# Designing a nanobody against a nucleoside diphosphate kinase regulator

The target, a bacterial nucleoside diphosphate kinase regulator: MKTDTRTIYVTESDKAKLEDLFDYVSNVWKRDQRYLDALRQELERAEVVAAADIPPDVITMNSQVRVRDLDSGDITVYTLVFPRDADFSRNRISILAPIGTALLGSRVRDIIEWKVPAGTRRLKVESVLYQPEAAEQESNSSGAHHRRSIYQAA

The starting nanobody, numbered sequentially like the target: EVQLVESGGGLVQPGGSLRLSCAASGFTSSNIFVAWFRQAPGKEREGVSGIAIRTSVPYYADSVKGRFTISSDNAKNTVYLQMNSLRPEDTAVYYCARADGNRGRKRYRKLKLYWGKGTLVTVSS

Here is the predicted structure of the unmutated complex.
């Protein structure tokens, strides 16, 4: 496990949206939001970079990621989204959910731990299947064709 | 002094629509956040929708997503809540609230909310 002071990467646009979102939730839902404090602190010291400078193995907003539960062995594919786009039945996890707060800024091979009523869950980030920033760089490359993303749907 | 005036409440049939307005004295900062709350009889006040004025980015509670739309008209210092497909459970006093947001601040600060007096919405056949 790396130190608690890791640096995460975020675009200016996503940082601003997250700051506005926290203003909403902190003033609407004031109880039992202490789990968001760590994410808020990480965002205060996040490295703000252009989309092209985001490492492709970092989980960003709207990334699709494959994770493995280290206790059960189950594999789940999540998409990390803003609350307006959340959809539990399609594994579109809100950034405001405890697992969502833990996913943002994590990288491939990271192990994510968080407390649940039954104990501590541990998830390993196995791959980033889709990262919007990386997909944008592919569409901007000067080539005769783009590598087709398996996570792009019609 | 900051003052917020809600209007647009009333009696409407299920399935109907209403548009609430929240007029504020001056959006003097680009970091203005405005939210709608509601309080039904016997229940605690709950957040309904919010908007960051500078970006016009809207936020919604799950219970109203797809039915309510928040927007702003900054020239008139007014925020609107368009409520469609109203249901009896939407019956409540609706409050507008405003604060200076934390966008771009080095450190998070607790928001100081300024509240309107509320406007009653009744959805009944």
């Amino acid at each position: 496990m790396k130190t608690d002071t890791r640096t995460i990467y975020v675009t200016e646009s996503d940082k601003a949206k997250l700051e506005d979102l926290f203003d909403y939730v902190s003033n609407v839902w004031k109880r039992d939001q202490r789990y968001l404090d760590a994410l808020r602190q990480e965002l205060e010291r996040a490295e703000v970079v252009a989309a092209a400078d985001i490492p492709p193995d970092v989980i960003t907003m709207n990334s699709q990621v494959r994770v493995r539960d280290l206790d059960s062995g189950d594999i789940t594919v999540y998409t990390l989204v803003f609350p307006r786009d959340a959809d539990f039945s399609r594994n579109r996890i809100s950034i405001l959910a405890p697992i969502g707060t833990a996913l943002l800024g994590s990288r491939v091979r990271d192990i994510i731990e968080w407390k649940v009523p039954a104990g501590t869950r541990r998830l390993k980030v196995e791959s980033v299947l889709y990262q919007p920033e990386a997909a944008e760089q592919e569409s901007n490359s000067s080539g005769a064709h783009h590598r087709r993303s398996i996570y792009q749907a019609a | 002094e900051v003052q917020l005036v809600e209007s647009g409440g009333g009696l409407v049939q299920p399935g109907g629509s209403l548009r609430l307005s929240c007029a504020a004295s001056g959006f003097t900062s680009s970091n203005i956040f405005v939210a709608w709350f509601r309080q039904a009889p016997g229940k605690e006040r709950e957040g309904v929708s919010g908007i960051a004025i500078r970006t016009s980015v809207p936020y919604y509670a799950d219970s109203v997503k797809g039915r309510f739309t928040i927007s702003s008209d900054n020239a008139k210092n007014t925020v609107y809540l368009q409520m469609n497909s109203l249901r009896p459970e939407d019956t409540a006093v609706y409050y507008c609230a405003r604060a200076d947001g934390n966008r771009g601040r080095k450190r998070y600060r607790k928001l100081k909310l300024y509240w309107g007096k509320g406007t009653l919405v009744t959805v009944s056949s």

Every structure here, and every rise, fall or tie in affinity, is computed rather than measured.

## Mutant 1: Asn102Ser

Asn102, in the nanobody's CDR3, has no assignable contacts because the starting design cannot be reliably placed on the target. Shortening it to serine decreases predicted affinity. The placement stays uncertain, leaving no structural explanation.

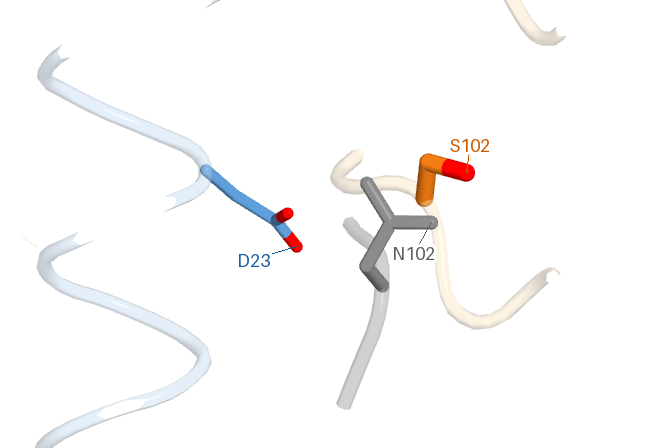
Asn102Ser with target Asp23, showing the old side chain in gray, the new one in orange and target residues in blue. Each close-up shows one of several predicted models, with close polar atoms joined by dashes; a bond that most other predictions lack is treated as absent in the text.

## Mutant 2: Phe33Tyr

This change adds a hydroxyl to CDR1's Phe33, whose partners are likewise unknown. Predicted affinity decreases, and again no dependable binding mode shows why.

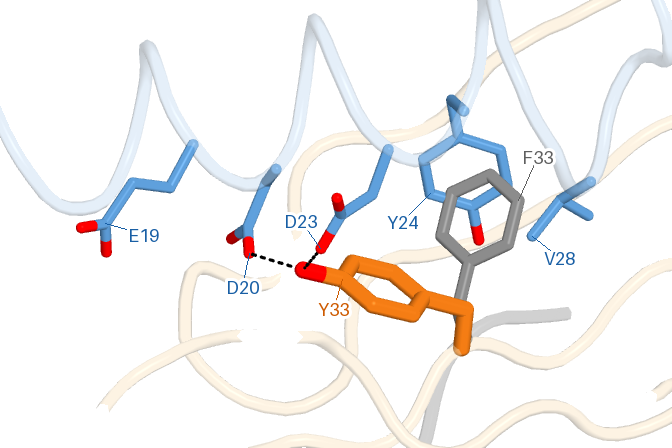
Phe33Tyr with target Asp20, Asp23, Tyr24 and Val28.

## Mutant 3: Tyr108Thr

Still on the unplaced starting design, CDR3's Tyr108 becomes a small, branched threonine. The result is a decrease in predicted affinity. The ring may be useful, but the model is too uncertain to say how.

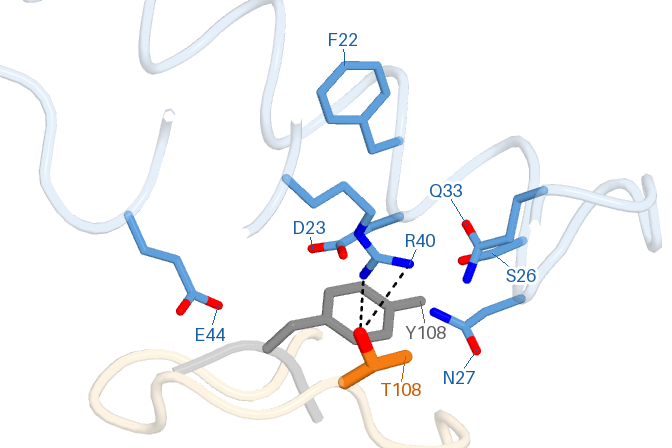
Tyr108Thr with target Phe22, Asp23, Arg40 and Glu44.

## Mutant 4: Pro58Tyr

Pro58 in CDR2, also without known partners, gives way to tyrosine. Predicted affinity increases sharply, and this mutant becomes the incumbent.

The nanobody now has a well-defined position, with Tyr58 against target Arg84. The ring may offer arginine a good surface, or removing proline may free the backbone and restore its hydrogen-bond donor.

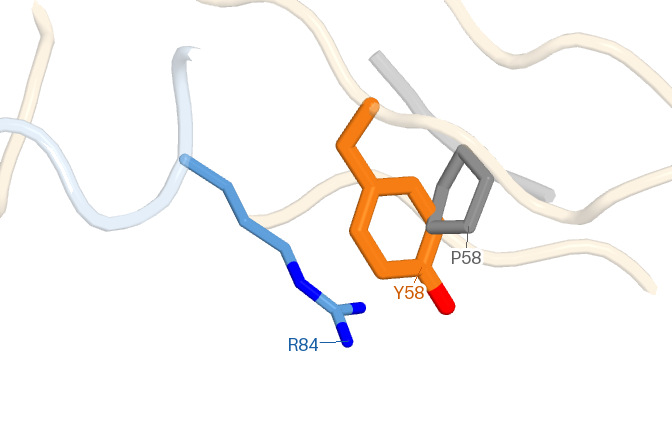
Pro58Tyr with target Arg84.

## Mutant 5: Leu111Tyr

CDR3's Leu111 rests against target Asn27 and hydrogen-bonds to it through the backbone. With tyrosine here, predicted affinity decreases steeply.

Tyr111 touches target Asp23 and Asn27 and hydrogen-bonds to Asp23, but the backbone bond is gone. So are the salt bridge from binder Arg54 to target Glu19 and the hydrogen bond from binder Tyr59 to target Trp29. The bulkier ring probably shifts the whole interface.

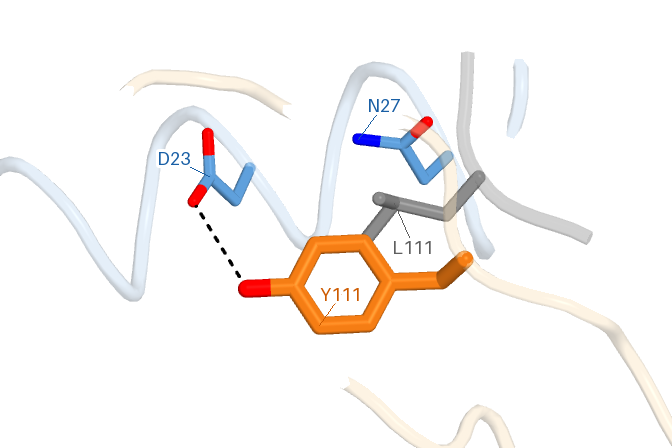
Leu111Tyr with target Asp23 and Asn27.

## Mutant 6: Ser30Gly and Tyr108Gly

CDR1's Ser30 makes no lasting contact, while Tyr108 lies against target Glu19, Phe22, Asp23 and Arg40. Turning both into glycine brings a large decrease in predicted affinity.

The model no longer settles on a binding mode. Losing the ring is the likelier cause, though the two changes cannot be separated.

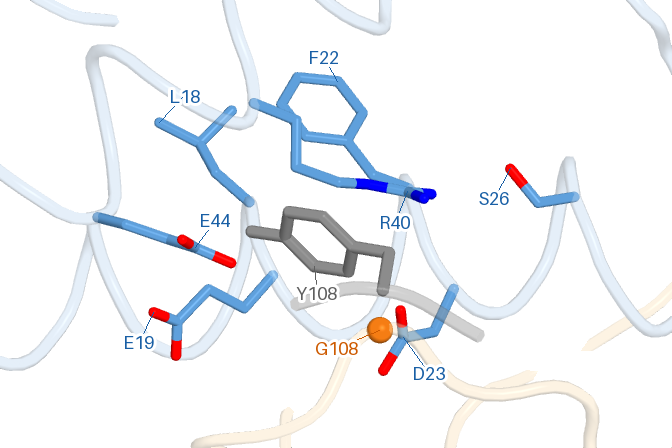
Tyr108Gly with target Glu19, Phe22, Asp23 and Arg40.

## Mutant 7: Ile32Ala and Gly50Asp

Ile32 in CDR1 grazes target Asp23, and Gly50 in CDR2 just reaches target Tyr24. With alanine and aspartate in their places, predicted affinity decreases greatly.

The placement becomes unreliable. Aspartate may force bulk and charge into a tight spot beside Tyr24, although Ala32 could contribute too.

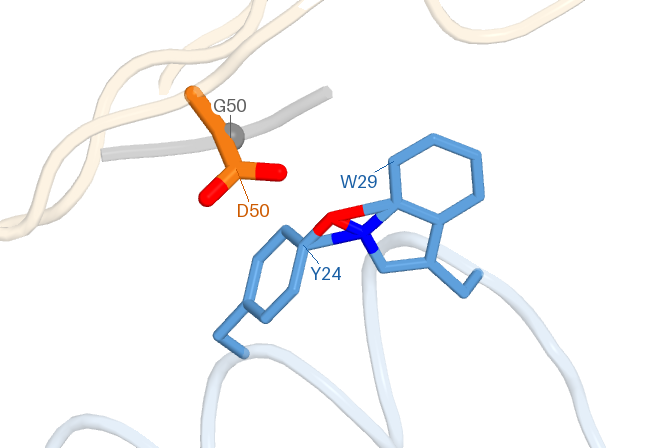
Gly50Asp with target Tyr24 and Trp29.

## Mutant 8: Ala35Asp and Arg109Asn

CDR1's Ala35 brushes target Tyr24 and Val28, and CDR3's Arg109 lightly touches target Asn27. Changing them to aspartate and asparagine causes a steep decrease in predicted affinity.

No clear binding mode survives. Burying a carboxylate against nonpolar surface would be costly, and both changes make the binder more negative toward an acidic helix. Either could be responsible.

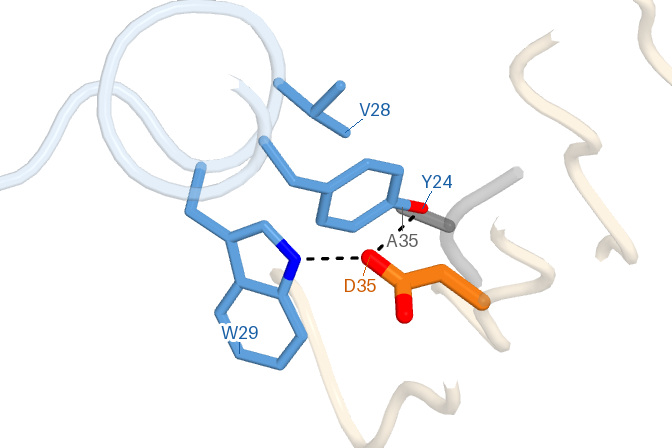
Ala35Asp with target Tyr24, Val28 and Trp29.

## Mutant 9: Tyr58Ile and Tyr59Phe

In CDR2, Tyr58 leans on target Arg84, while Tyr59 contacts target Tyr24, Trp29, Pro83 and Leu96 and hydrogen-bonds to Trp29. The isoleucine and phenylalanine pair increases predicted affinity and becomes the incumbent.

Ile58 still meets Arg84, so that contact needs no ring. Phe59 keeps Tyr24 and Pro83 without the hydrogen bond. Elsewhere, binder Tyr108 gains target Glu44, and binder Arg103 loses a salt bridge to target Asp20. The largely hydrophobic patch may prefer phenylalanine, but neither change can claim the gain alone.

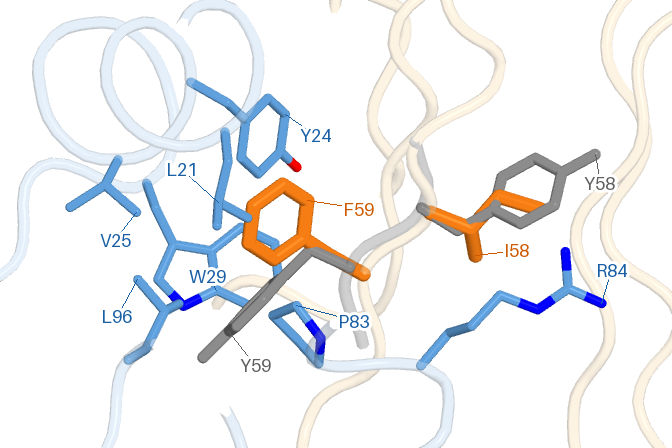
Tyr58Ile and Tyr59Phe with target Tyr24, Trp29, Pro83, Arg84 and Leu96.

## Mutant 10: Tyr108Arg

Binder Tyr108, now resting on target Glu44, is exchanged for a positively charged arginine. Predicted affinity decreases.

Despite the nearby acids, Arg108 finds no stable partner. A flexible chain seems a poor substitute for a flat ring here.

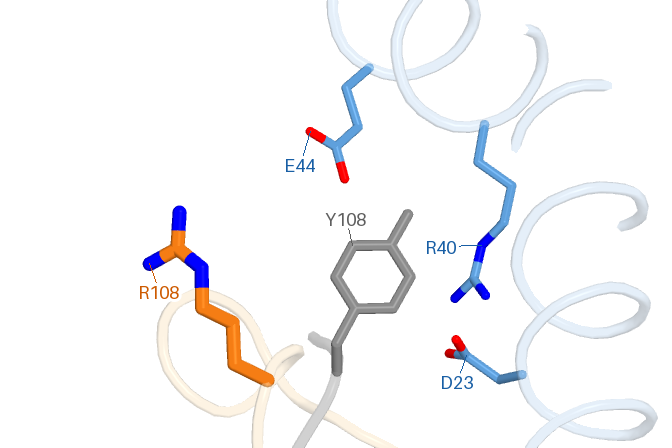
Tyr108Arg with target Asp23, Arg40 and Glu44.

## Mutant 11: Ser56Asn

Ser56 in CDR2, which has no persistent target contact, becomes asparagine. Predicted affinity is essentially unchanged, and the incumbent stays. Asn56 engages nothing either, which probably explains the tie.

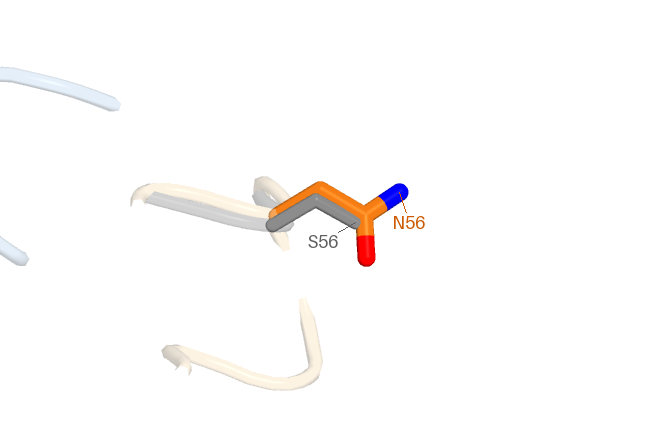
Ser56Asn, with no target residue close enough to draw.

## Mutant 12: Phe33Thr

Binder Phe33 spans target Asp23, Tyr24 and Val28. Threonine in its place produces a large decrease in predicted affinity.

Thr33 reaches only Tyr24, and binder Arg54 loses its hydrogen bond to the backbone of target Ala16. Since tyrosine also fared worse, this position appears to favor a large, fully nonpolar side chain.

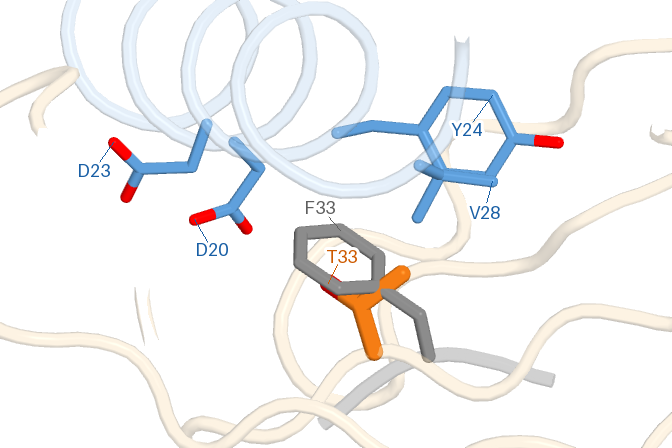
Phe33Thr with target Asp23, Tyr24 and Val28.

## Mutant 13: Ile58Pro and Tyr108Glu

Binder Ile58, against target Arg84, returns to proline, while binder Tyr108, against target Glu44, becomes glutamate. Together they decrease predicted affinity sharply.

The binding mode dissolves into uncertainty. Both are suspects: proline was present in the unplaced starting design, and glutamate replaces a ring with negative charge near target acids.

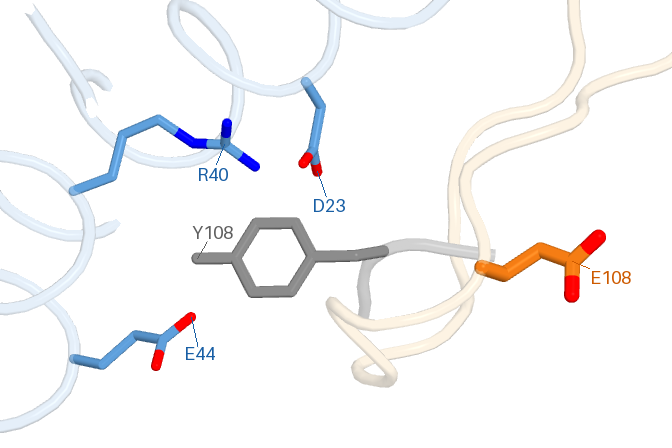
Tyr108Glu laid onto the earlier design's pose, with target Asp23, Arg40 and Glu44.

## Mutant 14: Thr55Ile

CDR2's Thr55 nestles against target Ala16, Lys17 and Asp20, hydrogen-bonding to Asp20. On swapping it for isoleucine, predicted affinity decreases markedly.

The nanobody can no longer be placed with confidence. Isoleucine keeps the branched shape but is larger and lacks a hydroxyl, so it likely crowds Asp20 while denying it a partner.

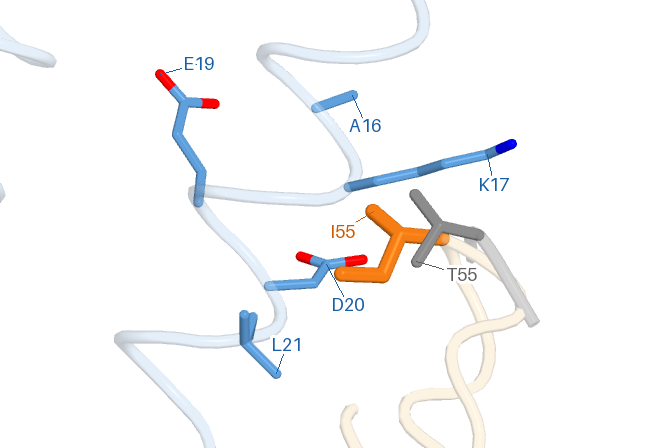
Thr55Ile laid onto the earlier design's pose, with target Ala16, Lys17 and Asp20.

## Mutant 15: Ile32Gly

Ile32 in CDR1 has no consistent target contact in the incumbent. Removing its side chain increases predicted affinity, and this mutant takes over.

Gly32 makes no steady contact either, but two framework residues now reach target Lys30: binder Glu44 forms a salt bridge, and binder Arg45 a backbone hydrogen bond. The effect is presumably indirect, perhaps a more flexible CDR1 letting the nanobody settle differently.

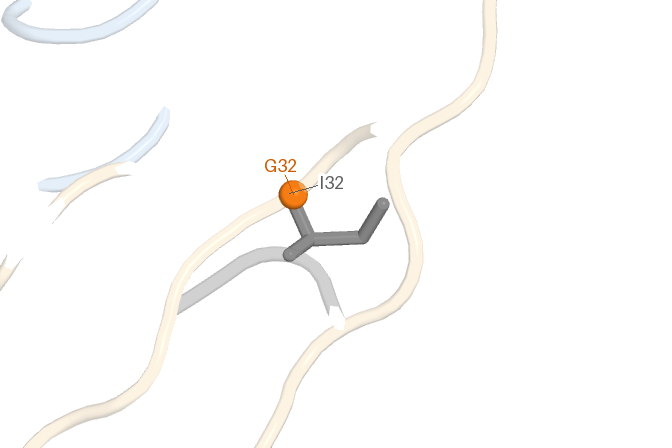
Ile32Gly, with no target residue close enough to draw.

## Mutant 16: Tyr108Arg with Gly32 in place

In this incumbent, binder Tyr108 covers target Glu19, Phe22 and Arg40. Substituting arginine decreases predicted affinity, this time by a wide margin.

Arg108 again holds on to nothing. Both links to target Lys30 vanish, and binder Phe33 slips from target Asn27 toward Asp20. The tyrosine ring may help hold the nanobody's overall orientation.

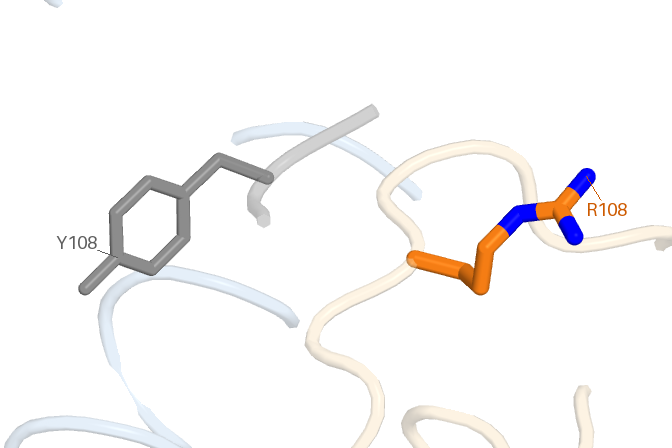
Tyr108Arg with the old binder laid onto the new pose, and no target residue close enough to draw.

## Mutant 17: Lys110Glu

CDR3's Lys110 touches target Ser26 and hydrogen-bonds to its backbone. Reversing the charge leaves predicted affinity about level, so the incumbent remains.

Glu110 gives up Ser26 and only skims target Asn27. The lysine's hydrogen bond apparently adds little, perhaps because water competes for it.

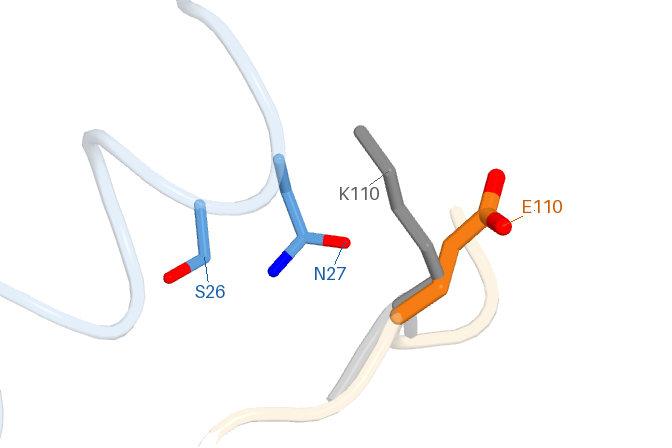
Lys110Glu with target Ser26 and Asn27.

## Mutant 18: Ala52Leu

Ala52 in CDR2 sits against target Asp20. Enlarging it to leucine leads to a large decrease in predicted affinity.

No trustworthy placement remains. A space that suits a methyl group probably cannot hold leucine.

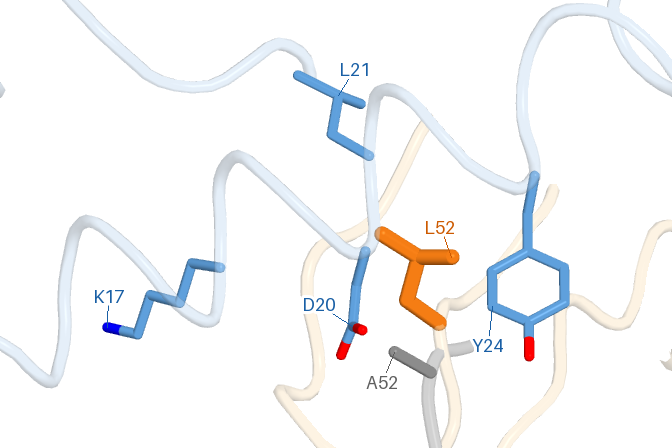
Ala52Leu with target Lys17, Asp20, Leu21 and Tyr24.

## What this target wants from a binder

The best design is mutant 15, which carries Ile32Gly, Pro58Ile and Tyr59Phe. It has a well-defined modelled interface and far higher predicted affinity than the start.

Its sequence: EVQLVESGGGLVQPGGSLRLSCAASGFTSSNGFVAWFRQAPGKEREGVSGIAIRTSVIFYADSVKGRFTISSDNAKNTVYLQMNSLRPEDTAVYYCARADGNRGRKRYRKLKLYWGKGTLVTVSS

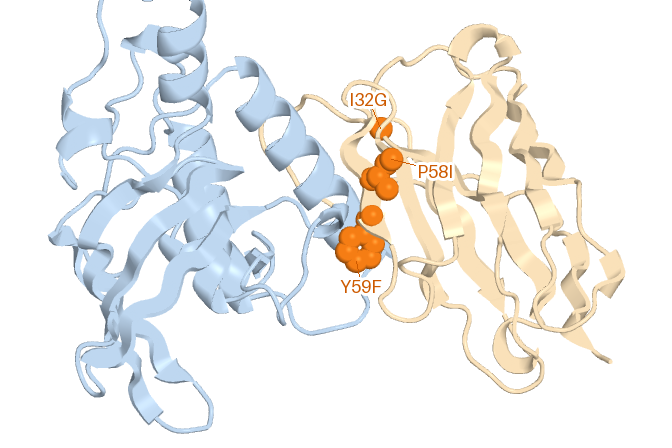
The final complex, with the target in pale blue, the binder in pale orange and side chains that differ from the start as orange spheres.

The predictions favor rings at three binder positions: Phe33 over target Asp23, Tyr24, Asn27 and Val28; Phe59 against target Tyr24, Trp29, Pro83 and Leu96; and Tyr108 across target Glu19, Phe22 and Arg40. Binder position 58 meets target Arg84 with either isoleucine or tyrosine.

At target Asp20, they favor small binder residues: Ala52 for fit and Thr55 for its hydroxyl. Binder Leu111 is preferred to tyrosine beside target Asn27, and Gly32 seems to help indirectly. The model also shows salt bridges from binder Arg54 to target Glu19 and Asp20, from Arg107 to target Glu19, and from binder Glu44 to target Lys30, plus hydrogen bonds from binder Lys65 to the target backbone around Arg84. None of those binder residues was varied.

The predictions argue against proline at binder position 58, extra bulk at 52, 55 or 111, and replacing Phe33 or Tyr108. Aspartate at 35 or 50 also looks risky, though each appears only alongside another change. Positions 56 and 110 tolerate the one substitution tried at each.